The last residue of ThiS, a sulfur carrier in thiamine biosynthesis, is a glycine at the tip of a tail that offers a binder little besides backbone. Our target is ThiS from Streptomyces, and our binder is an antibody Fv. All structures and outcomes here are computational predictions, and none has been measured by experiment.

Target: MKLHFTGTLQRFVDFDPVLTLPAGTLAETLRRAEERYPRLRPVLRDNGGRLRRTHRVVLNGELLASPDDDLMLRDGDTVEILTAIAGG

Starting design: VH: EVQLVESGGGLVQPGGSLRLSCAASGFTDDDGWMTWVRQAPGKGLEWVSVIYENGETDYADSVKGRFTISRHNSKNTLFLQMNSLRAEDTAVYYCARADEEKPRLVWGQGTTVTVSS VL: DIQMTQSPSSLSASVGDRVTITCRASQSIGKDLNWYQQKPGKAPKLLIFAAKFLQTGAPSRFSGSGSGTDFTLTISSLQPEDFATYYCQQDSGKVPSTFGQGTKLEIK

Numbering runs sequentially along each chain. Binder residues carry VH or VL, and unprefixed residues belong to the target. The tail, A84 to G88, lies between VH and VL, and the surrounding site includes R11, R39, R52, R53 and R56. Each variant is compared with the template, the best design so far, initially the starting design.

## VH W33P

Our calculations indicate that VH W33P, in CDR-H1, is neutral toward complex formation. The tryptophan rests against target I85, whereas proline makes no lasting contact, and VH L105 and VH W107 lose A86. The contacts do not explain why these losses are tolerated. The template stays.

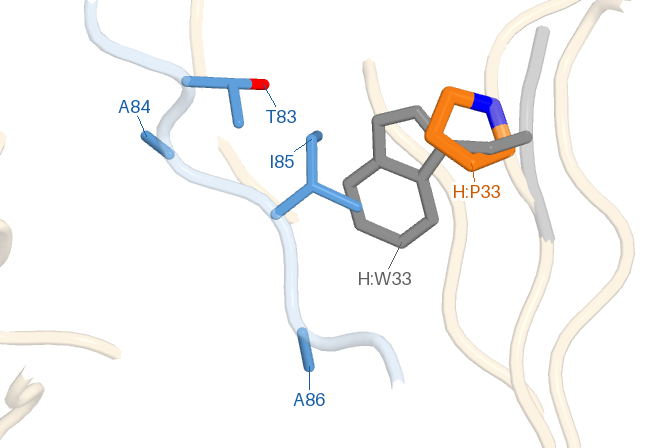
VH W33P near target T83 to A86, with the old side chain gray, the new one orange and target residues blue. In every panel, a dashed line is a polar contact in that particular model; the text counts only contacts that most of the models share.

## VH V50T+P103V

VH V50T+P103V is predicted to be neutral for binding. In CDR-H2, valine lies against G88, while the similarly sized but more polar threonine only grazes the tail. In CDR-H3, the contact at VH 103 moves from R53 to R56. VL S97 also loses G87. Losses and gains may cancel, and neither change is kept.

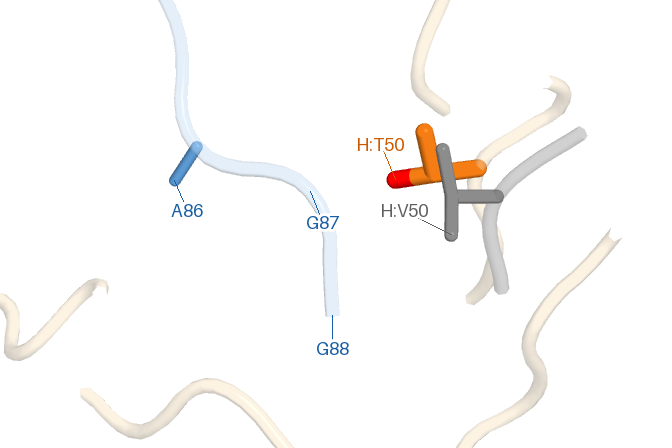
VH V50T beside target A86, G87 and G88.

## VH A96D+E101S

The sequence containing VH A96D+E101S, both in CDR-H3, is expected to bind with unchanged tightness. The new aspartate just reaches A86, where alanine had no steady contact. The glutamate only brushes R53, while serine gives a backbone hydrogen bond to it, perhaps offset by contacts lost elsewhere with A86, G87 and V43. We keep the template.

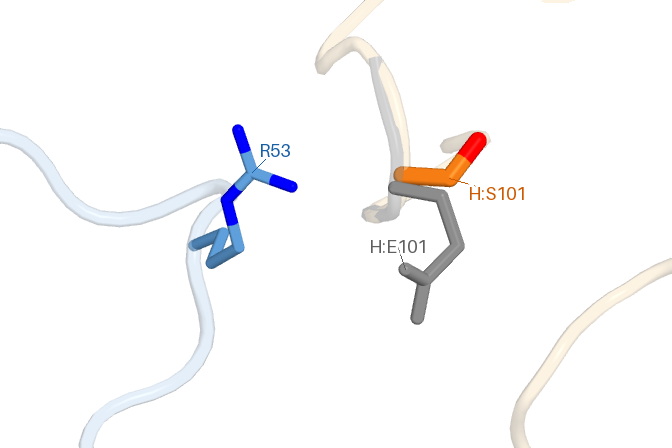
VH E101S beside target R53.

## VL D32L+S92Y

With VL D32L+S92Y, the modeled complex seems just as tightly bound. The CDR-L1 aspartate hydrogen-bonds to Q10 and the G7 backbone, which leucine's side chain cannot do. In CDR-L3, tyrosine preserves serine's bond to Q10, understandably, since it comes from the binder's backbone. A new contact between VL K94 and Q10 may compensate in part. The pair is not carried forward.

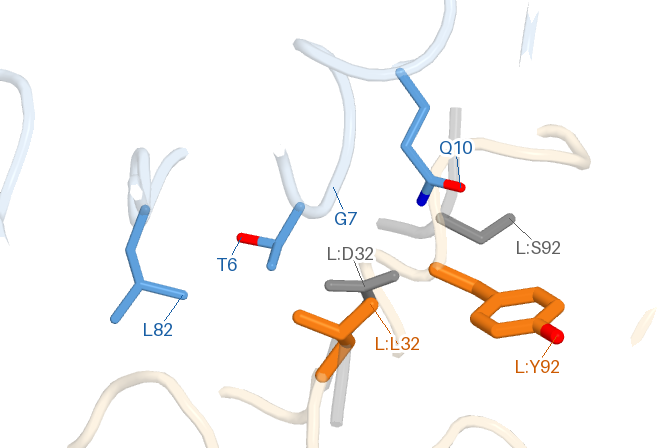
VL D32L+S92Y with target T6, G7, Q10 and L82.

## VL Q55L

The VL Q55L variant brings no predicted gain and no loss. Glutamine and leucine at this CDR-L2 position both merely skim A84. Around A86, VH W33 and VL D91 gain contact as VH T35, VH L105 and VH W107 lose it, suggesting a reshuffled grip of similar quality. Glutamine stays.

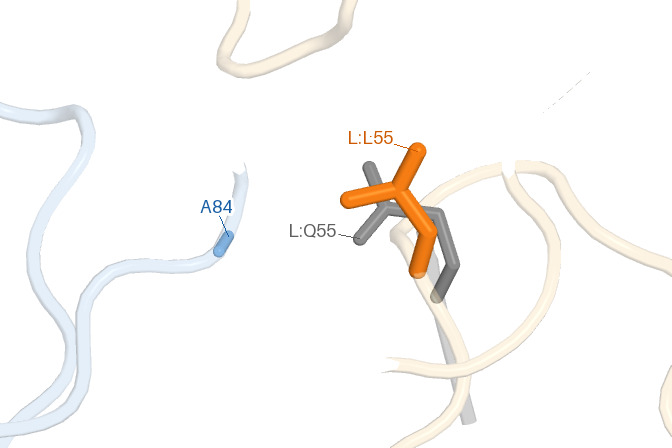
VL Q55L near target A84.

## VL S97N

Our calculations indicate that VL S97N neither favors nor disfavors complex formation. The small CDR-L3 serine sits against G87, while the longer asparagine finds no stable partner. VH contacts with A86, G87 and T54 also disappear, so the contacts alone do not account for the even result. The template is unchanged.

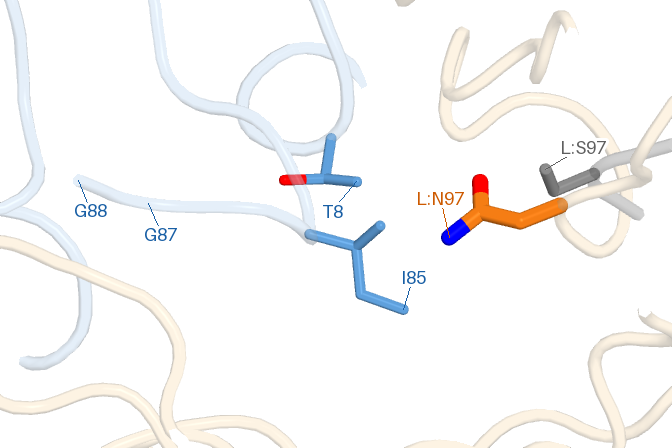
VL S97N with target T8, I85, G87 and G88.

## VH D58W

VH D58W, in CDR-H2, is predicted to be favorable for binding. Aspartate forms a salt bridge with R11, and tryptophan instead lies against that arginine. An exposed salt bridge competes with water, whereas a broad aromatic ring can cover arginine's flat, charged group and its hydrocarbon stem, which may explain the gain.

The neighbors adjust too. VH Y52 and the VL G93 backbone now hydrogen-bond to R11, and VL D91 bonds to the G88 backbone as VH V50 and VH Y52 release G88. This variant becomes the template.

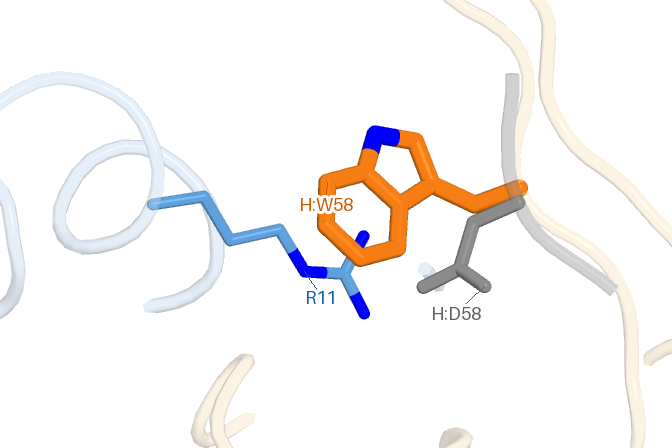
VH D58W beside target R11.

## VH K102E+L105P

The sequence containing VH K102E+L105P, both in CDR-H3, is predicted to bind more tightly. Lysine has no steady target contact, and glutamate only grazes R53. Proline gives up leucine's contact with I85 and scarcely reaches A86.

The gains appear elsewhere: VH P103 settles against R56 and bonds to it through the backbone, and VH V50 regains G88, although VH E100 loses its salt bridge with R52. Proline may restrain the loop usefully, and a negative charge may suit the nearby arginines, but we cannot credit either alone. Both join VH W58 in the template.

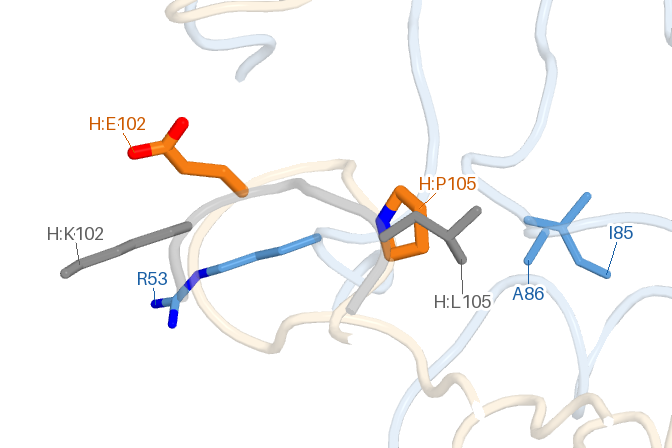
VH K102E+L105P with target R53, I85 and A86.

## VH E56D

With VH E56D, the complex seems just as tightly bound in the model. The shorter acid keeps this CDR-H2 position's salt bridge with R39 but loses contact with F12. That extra contact apparently adds little. The template retains glutamate.

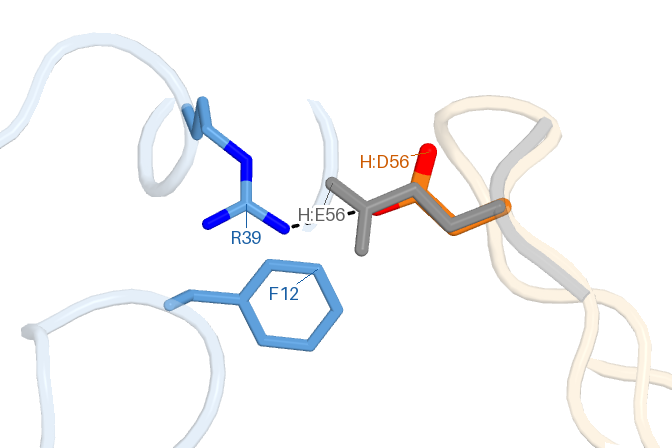
VH E56D with target F12 and R39.

## VH P103N+VL Q55N

The VH P103N+VL Q55N variant is one to drop, as it is predicted to bind worse. At VH 103, asparagine still touches R56 but loses proline's backbone hydrogen bond to it and the contact with T54. VL Q55 hydrogen-bonds to R56 in this template, and the shorter asparagine does not. VH E100 also ends up near the like-charged D46. A weakened hold on R56 is a plausible cause, though either change could be responsible.

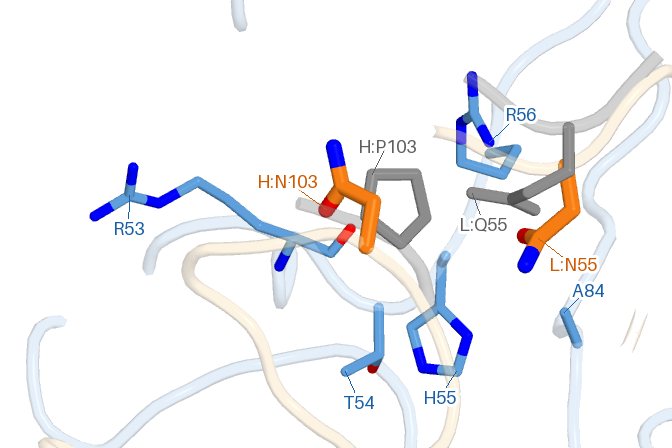
VH P103N+VL Q55N with target R53 to R56 and A84.

## VH Y52S+E101Y

Our calculations indicate that VH Y52S+E101Y strongly disfavors complex formation. The CDR-H2 tyrosine hydrogen-bonds to R11 and nestles against F12 and I85, while serine only skims F12 and V43. VH E101 forms a salt bridge with R53 in this template, which uncharged tyrosine cannot replace. Contacts with G7 and G88 vanish elsewhere. Losing both a space-filling ring and a charge pair probably explains the large drop, in unknown shares. We keep the template.

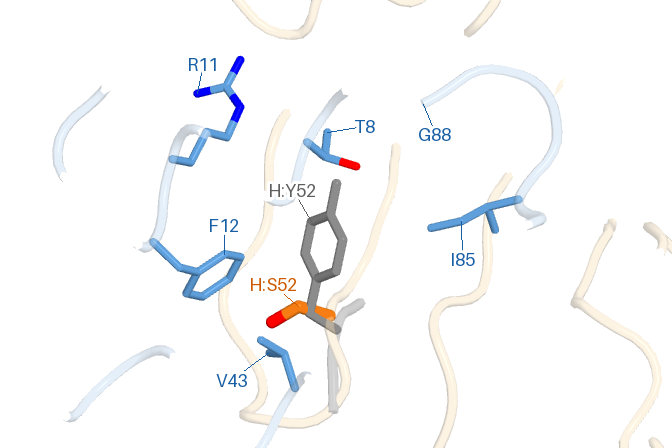
VH Y52S with target T8, R11, F12, V43, I85 and G88.

## VL V95L

VL V95L, in CDR-L3, is predicted to be unfavorable for binding. Valine lightly touches R11 and G88, and leucine presses against both. However, the hydrogen bonds from VH Y52 to R11 and from VH W47 to the G87 backbone disappear, and VL D91 loses G87. VH Y52 bonds to G88 instead. The extra bulk seems to displace better interactions, so valine stays.

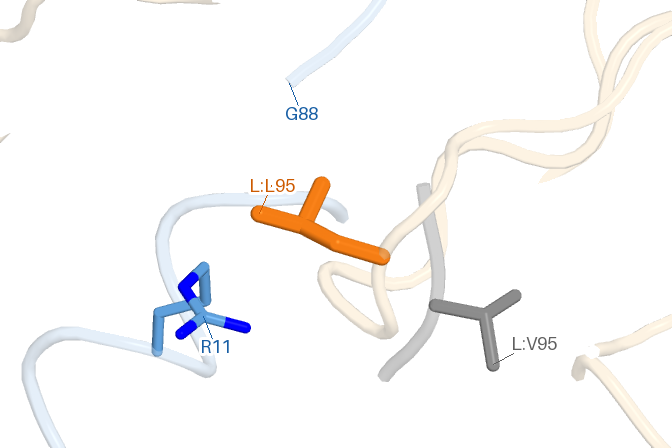
VL V95L beside target R11 and G88.

## VL F49V+F53L

The sequence containing VL F49V+F53L is expected to bind more loosely. The framework phenylalanine at VL 49 covers R56, L63 and L82, and its CDR-L2 partner covers V58 and L63. Valine reaches only A84, and leucine only L82. Hydrogen bonds to G87 and G88 are lost as well. The smaller side chains are still hydrophobic but apparently cannot span this patch. Both phenylalanines remain.

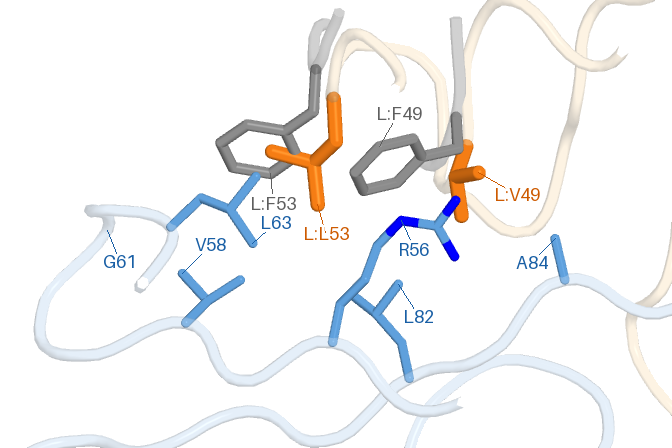
VL F49V+F53L with target R56, V58, G61, L63, L82 and A84.

## VH W58D

With VH W58D, the modeled complex seems more loosely bound. This reversal replaces the ring against R11 with the original salt bridge. Despite another new salt bridge, between VH D29 and R52, contacts with A86 and V43 fall away. Tryptophan is thus preferred with either version of CDR-H3, and it stays.

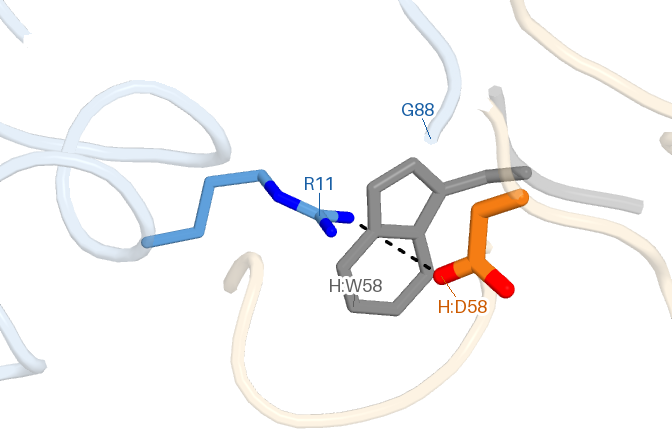
VH W58D with target R11 and G88.

## VH W33L

The VH W33L variant gives no computed gain and no loss. In this template, tryptophan runs along A84, I85 and A86 and hydrogen-bonds to the A84 backbone. Leucine keeps only I85, but VH A98 gains contact with I85 and VH D29 pairs with R52, possibly compensating. As with proline earlier, the position is more tolerant than its contacts suggest. The template stays.

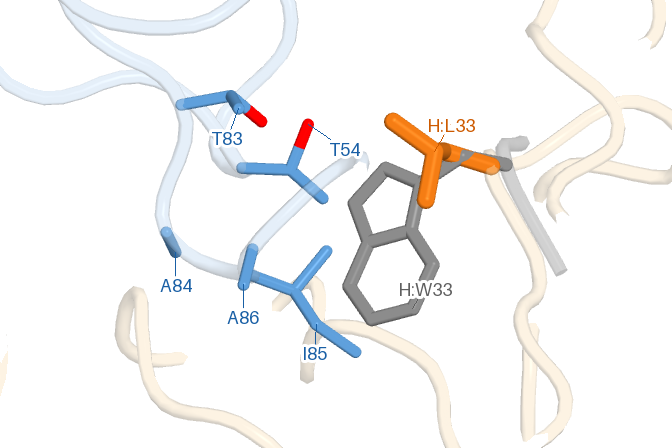
VH W33L with target T54 and T83 to A86.

## What the target wants

The best design carries VH D58W+K102E+L105P. It is predicted to bind far better than the start, with a confidently modeled interface.

Final design: VH: EVQLVESGGGLVQPGGSLRLSCAASGFTDDDGWMTWVRQAPGKGLEWVSVIYENGETWYADSVKGRFTISRHNSKNTLFLQMNSLRAEDTAVYYCARADEEEPRPVWGQGTTVTVSS VL: DIQMTQSPSSLSASVGDRVTITCRASQSIGKDLNWYQQKPGKAPKLLIFAAKFLQTGAPSRFSGSGSGTDFTLTISSLQPEDFATYYCQQDSGKVPSTFGQGTKLEIK

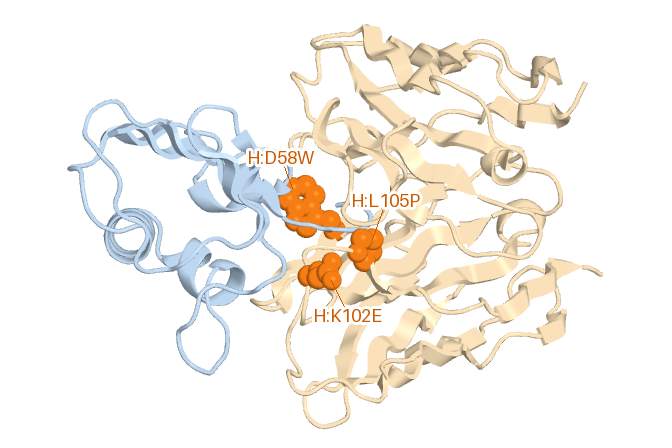
The final complex, with the target pale blue, the binder pale orange and the changed side chains as orange spheres.

The predictions favor enclosing the tail and bonding to its backbone, here through VH W47, VL Q89 and VL D91, with a compact valine at VL 95. At R11, they favor tryptophan over aspartate at VH 58, the best-supported single choice. Either acid serves at VH 56, opposite R39.

Evidence from paired changes favors tyrosine at VH 52 against R11, F12 and I85, glutamate at VH 101 for R53, and phenylalanines at VL 49 and VL 53 over the patch around L63. It also favors VH E102 with VH P105, and holding R56 with VH P103 and VL Q55.

By these predictions, avoid shrinking the aromatics at VH 52, VH 58, VL 49 and VL 53, crowding the tail's tip, giving up the hydrogen bonds to R56, or assuming that every target arginine needs an acid.